Student: The target is a DNA-binding helix-turn-helix protein from the Terrabacteria group, possibly just one domain of it. Its sequence is MDYRTYKMKTFAEKPEVRAEYEQLGPQYEAICAAIESRKAAGLTQKQLAEKMGTAQANISRFENGNSNPSLEFLQKMAACMGKTLHVSFE

The starting binder is a nanobody, numbered sequentially along the chain rather than by an antibody scheme: QVQLQESGGGLVQAGGSLRLSCAVSGSTDSIIDTGWYRQAPGKQREFVASIQGDDRTFYRDSVKGRFTISRDNAKNTVYLQMNSLKPEDTAVYYCNALARSSSSSYGFENYWGQGTQVTVSS

Predicted starting complex, target first:
């Protein structure tokens, strides 16, 4: 199940979860992109944390919306999955 | 700058084995992780295996137990031994190096080889 399909099912079932996620804005987008990329790479939270040199709890807190990560954290996460972080202001 | 050159790809029957090599040259002191990704037609590039400077290894779950990554530091070469190959392992395999940027303590760069084709026939 792709992330968009999973998201639509969750939001239809739990409107309070959707409202909370939409208030996060860019943080929500970063969380979703990170989860999708990690799963596509076939890495567990533990494995990604080990590649990054951080505790698994830091990945878990970020993915659950319970932290506001630094730009450095996001750049390293992307790099450890073979990707590049891009940011734009529109 | 880091340069990567893959070799060892080819055509093999299901159940067979191949060994991929990645020769690493250039600014190798900045490398923190070397490994392999693969990409099948119409799919996104996916992680396969990697080895860190402290020799810790990581594997995609679907290759664990079948693939082994190793490194020969004297030759600056990373190897991927692929055993029990399956048709779903068919892809272009890319060597990858993750390096810390010399211009920033927070910068990271991914370097990629040109890729080597692995085809597993059923």
């Amino acid at each position: 199940m792709d992330y968009r399909t999973y998201k639509m099912k969750t939001f239809a079932e739990k409107p309070e979860v959707r409202a909370e996620y939409e208030q996060l804005g860019p943080q929500y987008e970063a969380i979703c992109a990170a989860i999708e990329s990690r799963k596509a790479a076939g890495l567990t939270q533990k494995q990604l944390a080990e590649k990054m040199g951080t505790a698994q709890a830091n990945i878990s807190r970020f993915e659950n919306g319970n932290s506001n990560p630094s730009l450095e954290f996001l750049q390293k996460m992307a790099a450890c999955m073979g990707k590049t972080l891009h940011v734009s202001f529109e | 700058q880091v340069q990567l050159q893959e070799s060892g790809g080819g055509l093999v029957q299901a159940g067979g084995s191949l060994r991929l090599s990645c020769a690493v040259s250039g600014s190798t002191d900045s490398i923190i992780d070397t490994g392999w990704y693969r990409q099948a037609p119409g799919k996104q590039r996916e992680f396969v295996a990697s080895i860190q400077g402290d020799d810790r290894t990581f594997y995609r779950d679907s290759v664990k137990g079948r693939f082994t990554i190793s490194r020969d530091n004297a030759k600056n070469t990373v190897y991927l031994q692929m055993n029990s190959l399956k048709p779903e392992d068919t892809a272009v395999y890319y060597c990858n190096a993750l390096a810390r940027s010399s211009s920033s303590s927070y910068g990271f760069e991914n370097y990629w080889g040109q890729g080597t084709q692995v085809t597993v026939s059923s």

Where does it sit?

Tutor: It is modelled across two helical stretches of the target and their adjoining loops, around Ala41 to Lys51 and Glu72 to Gly82. Every structure and outcome here is computed, with each verdict coming from a prediction model's interface score and not from an assay.

Student: Round one changes the binder's aspartate 33 to glutamate and tyrosine 106 to threonine. What happens?

Tutor: Computed binding goes up, and this becomes the incumbent, the best design so far. In CDR1, Glu33 keeps the salt bridge to the target's Lys51. In CDR3, Thr106 packs against the target's Glu72, as tyrosine does. The longer acid may reach the lysine more comfortably, but neither change can be credited alone.

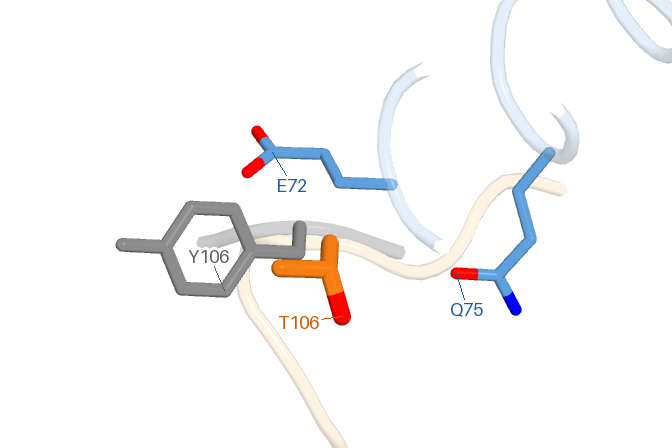
Tyrosine 106 to threonine near the target's Glu72 and Gln75, with the old side chain gray, the new one orange and target residues blue. In every panel, a dashed line is a polar contact in that particular model; a bond that most other predictions lack is treated as absent in the text.

Student: What about arginine 56 to threonine with asparagine 110 to serine?

Tutor: That is far inferior by the score, with no reliable placement on the target. In the incumbent, Arg56 in CDR2 only grazes the target's Glu50, while Asn110 in CDR3 hydrogen-bonds to the backbone of Ala79 and lies against Gly82. Serine may be too short for that bond, though either change could contribute.

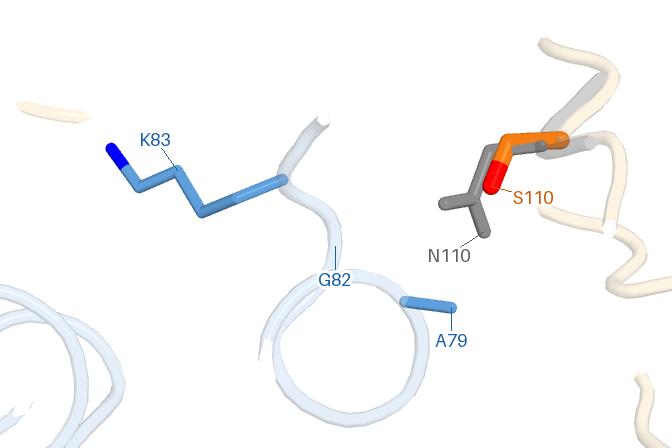
Asparagine 110 to serine, beside the target's Ala79, Gly82 and Lys83.

Student: And arginine 56 to tyrosine with phenylalanine 58 to asparagine?

Tutor: The model finds it much less likely to bind and cannot dock it confidently. Phe58, in CDR2, rests on the target's Glu50 and Lys51. Their side chains have greasy stems, which a small polar asparagine would probably cover poorly.

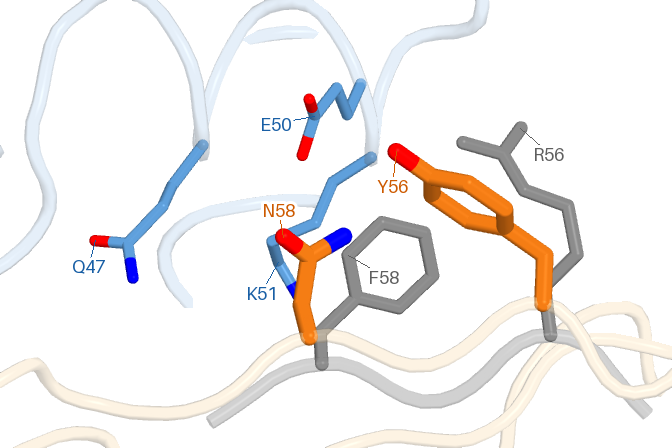
Phenylalanine 58 to asparagine and arginine 56 to tyrosine, with the target's Gln47, Glu50 and Lys51.

Student: Next come leucine 98 to phenylalanine and asparagine 110 to threonine.

Tutor: Computed binding goes down sharply, leaving no dependable pose. Leu98, in CDR3, packs against the target's Ala79, where a ring may not fit, and threonine lacks the amide of Asn110. Either could be responsible.

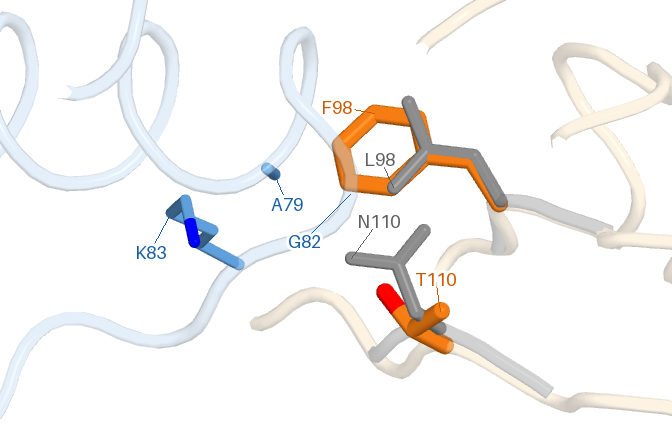
Leucine 98 to phenylalanine and asparagine 110 to threonine, overlaid on the earlier design's pose near the target's Ala79, Gly82 and Lys83.

Student: How does arginine 56 to tyrosine fare with asparagine 110 to phenylalanine?

Tutor: By the score it is greatly inferior, and its placement is uncertain. A phenyl ring cannot hydrogen-bond to the target's Ala79 backbone and may crowd Gly82, although the accompanying change clouds the cause.

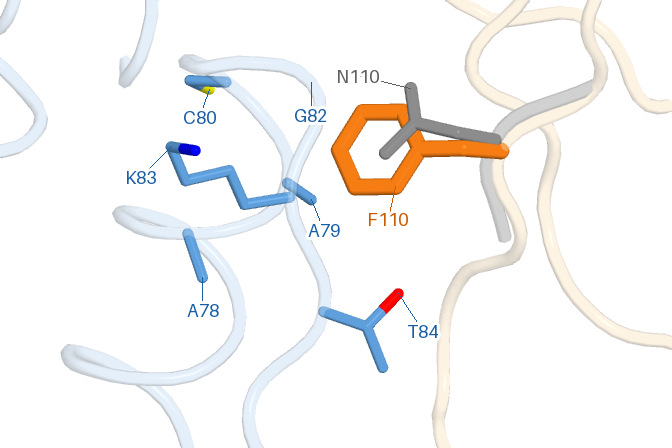
Asparagine 110 to phenylalanine, superimposed on the earlier design's pose by the target's Ala78 to Cys80 and Gly82 to Thr84.

Student: Suppose arginine 56 to tyrosine comes with phenylalanine 108 to leucine.

Tutor: It is less likely to bind, by the model. Tyr56 finds no lasting contact. In CDR3, Phe108 covers the target's Lys76 and Ala79, but leucine reaches only Ala79. The binder's Thr106 gains Gln75, its Tyr37 stops packing on Gly82, and its Arg100 is no longer near the like-charged Lys76. A pose survives with Tyr56, which suggests that the changes at 58 and 110 drive the collapses in rounds three and five.

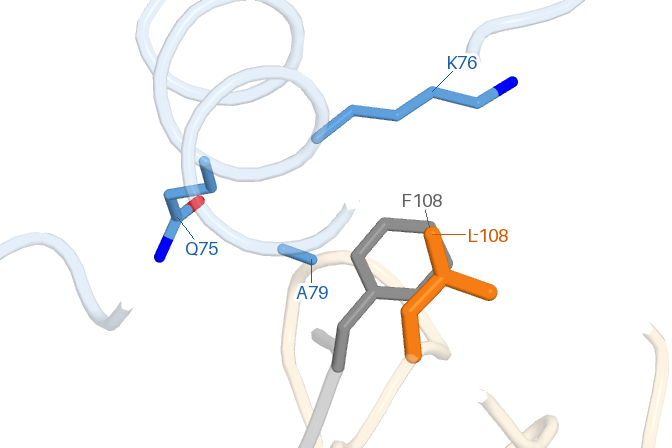
Phenylalanine 108 to leucine, near the target's Gln75, Lys76 and Ala79.

Student: What of aspartate 29 to serine with phenylalanine 58 to leucine?

Tutor: The pair is superior by the score, and both carry into the new incumbent. Position 29, in CDR1, has no consistent target contact either way. Leu58 keeps Glu50 and Lys51 and adds Gln47, so a branched hydrocarbon may fit those stems better, though its effect is not isolated. The binder's Tyr37 and Phe47 lose packing on Gly82 and Ala41 respectively, while its Arg100 leaves Lys76, perhaps easing repulsion.

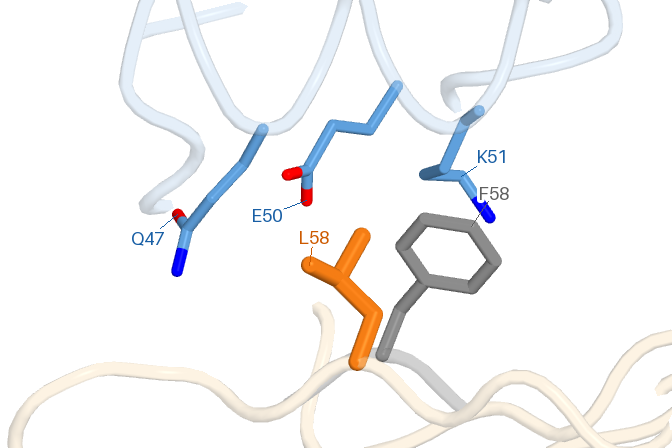
Phenylalanine 58 to leucine, against the target's Gln47, Glu50 and Lys51.

Student: Now phenylalanine 108 to leucine alone?

Tutor: Computed binding is essentially unchanged, so Phe108 stays. Here leucine touches both the target's Lys76 and Ala79, making the ring look dispensable. That hints that the change at 56 is the cost in round six, but the backgrounds differ.

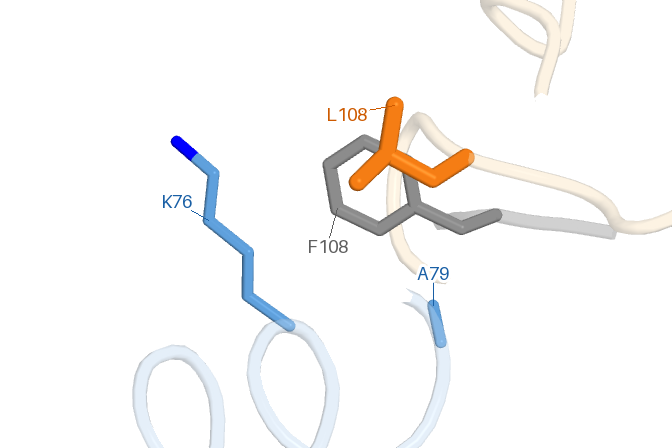
Phenylalanine 108 to leucine, beside the target's Lys76 and Ala79.

Student: Then glutamate 33 to aspartate and asparagine 110 to aspartate?

Tutor: Computed binding goes down steeply, with no trustworthy pose. Asp33 pairs with the target's Lys51 in the starting design, so suspicion falls on Asp110. It has asparagine's shape but cannot donate a hydrogen bond to a backbone carbonyl.

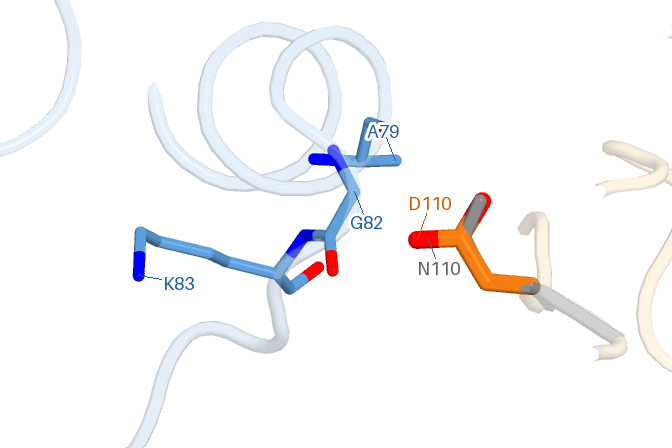
Asparagine 110 to aspartate, placed on the earlier design's pose near the target's Ala79, Gly82 and Lys83.

Student: What follows from glutamate 33 to serine with phenylalanine 108 to histidine?

Tutor: The variant is far less likely to bind, by the model, which cannot settle on a position for it. Serine cannot form the salt bridge to the target's Lys51, and histidine offers Lys76 and Ala79 a more polar surface. Both are plausible costs.

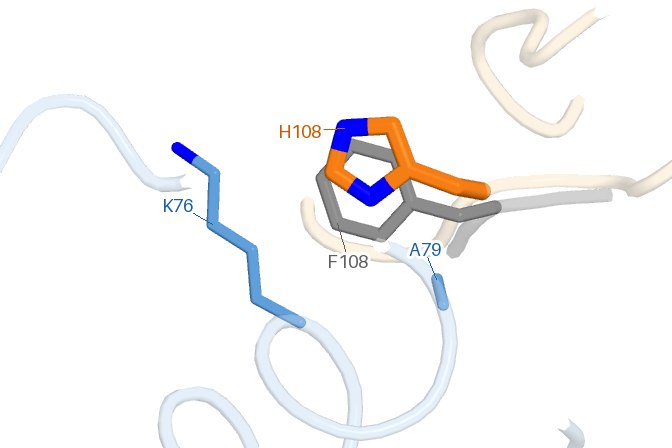
Phenylalanine 108 to histidine, overlaid on the earlier design's pose by the target's Lys76 and Ala79.

Student: And glutamate 33 to alanine with leucine 98 to phenylalanine?

Tutor: It is heavily inferior by the score, and no convincing complex forms. Alanine removes the charge facing the target's Lys51, while phenylalanine adds bulk at Ala79. Their effects cannot be separated.

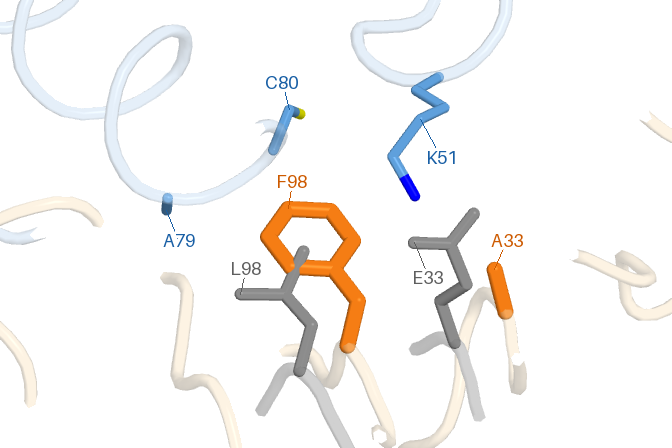
Leucine 98 to phenylalanine and glutamate 33 to alanine, with the target's Lys51, Ala79 and Cys80.

Student: How about tyrosine 59 to tryptophan and leucine 98 to arginine?

Tutor: Computed binding goes down a long way, and the pose becomes unreliable. Tyr59, in CDR2, bonds to the target's Gln47 through its own backbone, which tryptophan could in principle preserve. Arg98 seems the likelier problem, bringing a long, charged side chain to the nonpolar Ala79.

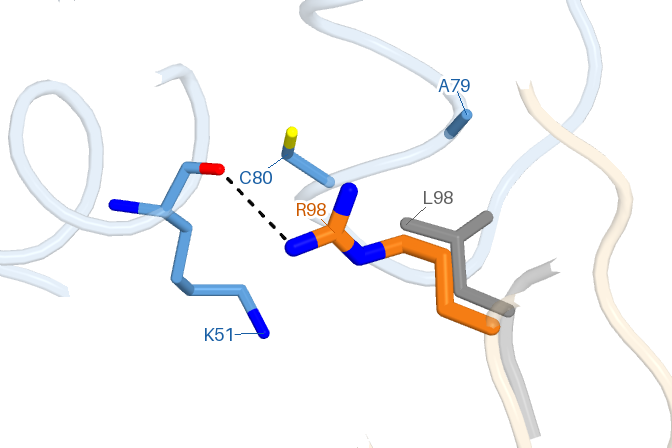
Leucine 98 to arginine, near the target's Lys51, Ala79 and Cys80.

Student: Take glutamate 33 to aspartate with asparagine 110 to tyrosine.

Tutor: By the model it is much less likely to bind, with no firm placement. Aspartate retains the charge for the target's Lys51, so I suspect tyrosine is too large to reproduce the close approach of Asn110 to Ala79 and Gly82.

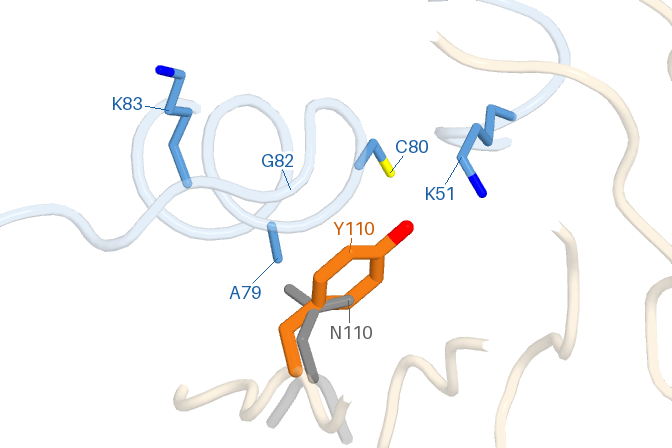
Asparagine 110 to tyrosine, with the target's Lys51, Ala79, Cys80, Gly82 and Lys83.

Student: What does leucine 98 to isoleucine do?

Tutor: Computed binding goes up, and Ile98 joins the incumbent. It still packs against the target's Ala79. The binder's Tyr37 and Asn110 gain hydrogen bonds to the backbones of Cys80 and Lys83 respectively, and Thr106 picks up packing on Glu72. Moving the branch without adding bulk may let the surfaces sit closer.

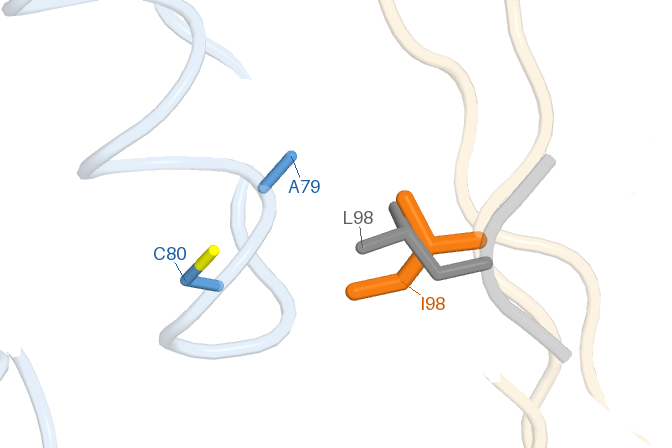
Leucine 98 to isoleucine, beside the target's Ala79 and Cys80.

Student: And threonine 106 to serine?

Tutor: The two are about level by the score, so threonine remains. Serine also touches the target's Glu72, suggesting that the methyl group adds little.

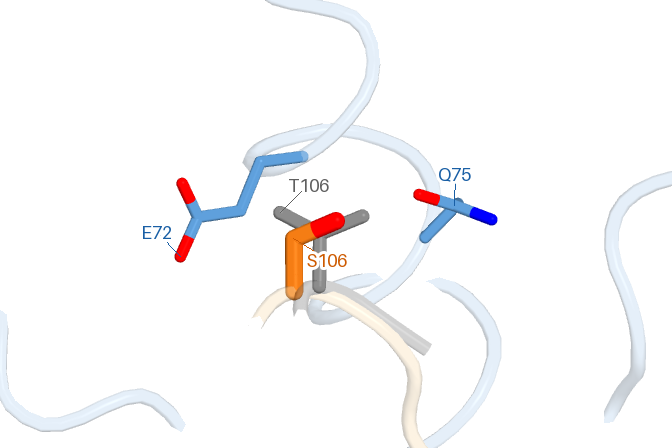
Threonine 106 to serine, near the target's Glu72 and Gln75.

Student: What about glutamate 33 to aspartate with isoleucine 98 to tyrosine?

Tutor: This is far inferior by the score, without a credible pose. Aspartate can still in principle pair with the target's Lys51, so crowding by Tyr98 at Ala79 is the likelier cause, consistent with both Phe98 variants.

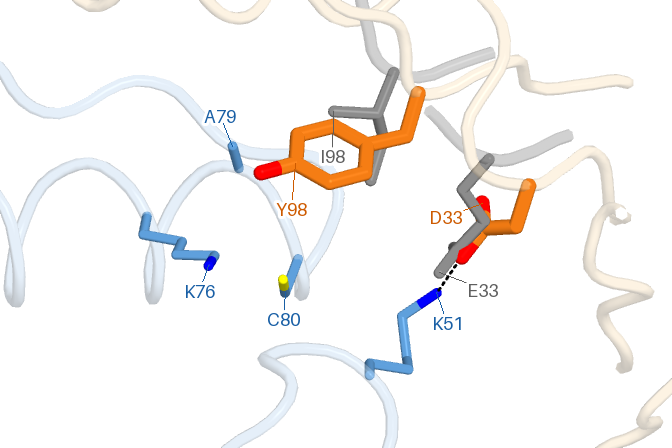
Isoleucine 98 to tyrosine and glutamate 33 to aspartate, with the target's Lys51, Lys76, Ala79 and Cys80.

Student: And serine 50 to tyrosine?

Tutor: The model makes it less likely to bind, so serine stays. Ser50, in CDR2, only brushes the target's Lys51. Tyrosine packs against that lysine, but the binder's Leu58 loses its contact there, so the ring apparently displaces a useful neighbour.

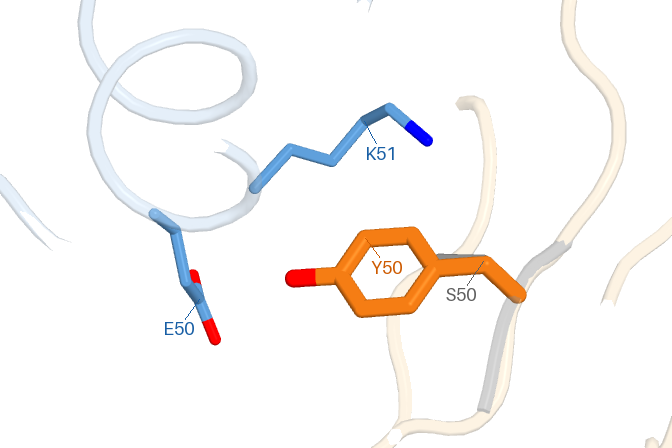
Serine 50 to tyrosine, beside the target's Glu50 and Lys51.

Student: Which design is best overall?

Tutor: The round fourteen design, carrying Ser29, Glu33, Leu58, Ile98 and Thr106. It is far superior to the start by the score, though its predicted interface is only moderately confident. Its sequence is QVQLQESGGGLVQAGGSLRLSCAVSGSTSSIIETGWYRQAPGKQREFVASIQGDDRTLYRDSVKGRFTISRDNAKNTVYLQMNSLKPEDTAVYYCNAIARSSSSSTGFENYWGQGTQVTVSS

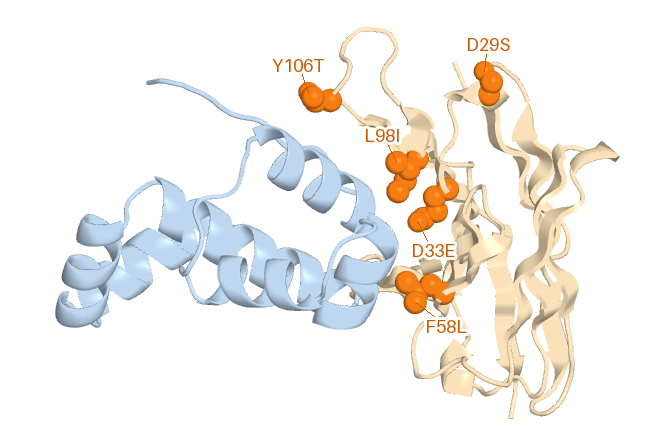
The whole final complex, with the target pale blue, the binder pale orange and side chains that differ from the start as orange spheres.

Student: So what does this target want from a binder?

Tutor: Around the target's Lys51, the predictions favor an acid at binder position 33, leucine at 58 and a small residue at 50. Around its Ala79, they favor isoleucine at 98, phenylalanine or leucine at 108, and asparagine at 110 for backbone hydrogen bonds. Threonine or serine serves at 106, against Glu72. The framework's Tyr37, Phe47 and Trp112 also support the modelled interface but are never varied.

The predictions argue against tyrosine at 50. They also discourage rings or arginine at 98, replacing Asn110 or Arg56, losing the charge at 33, and polar residues at 58 or 108, though those warnings all rest on paired changes.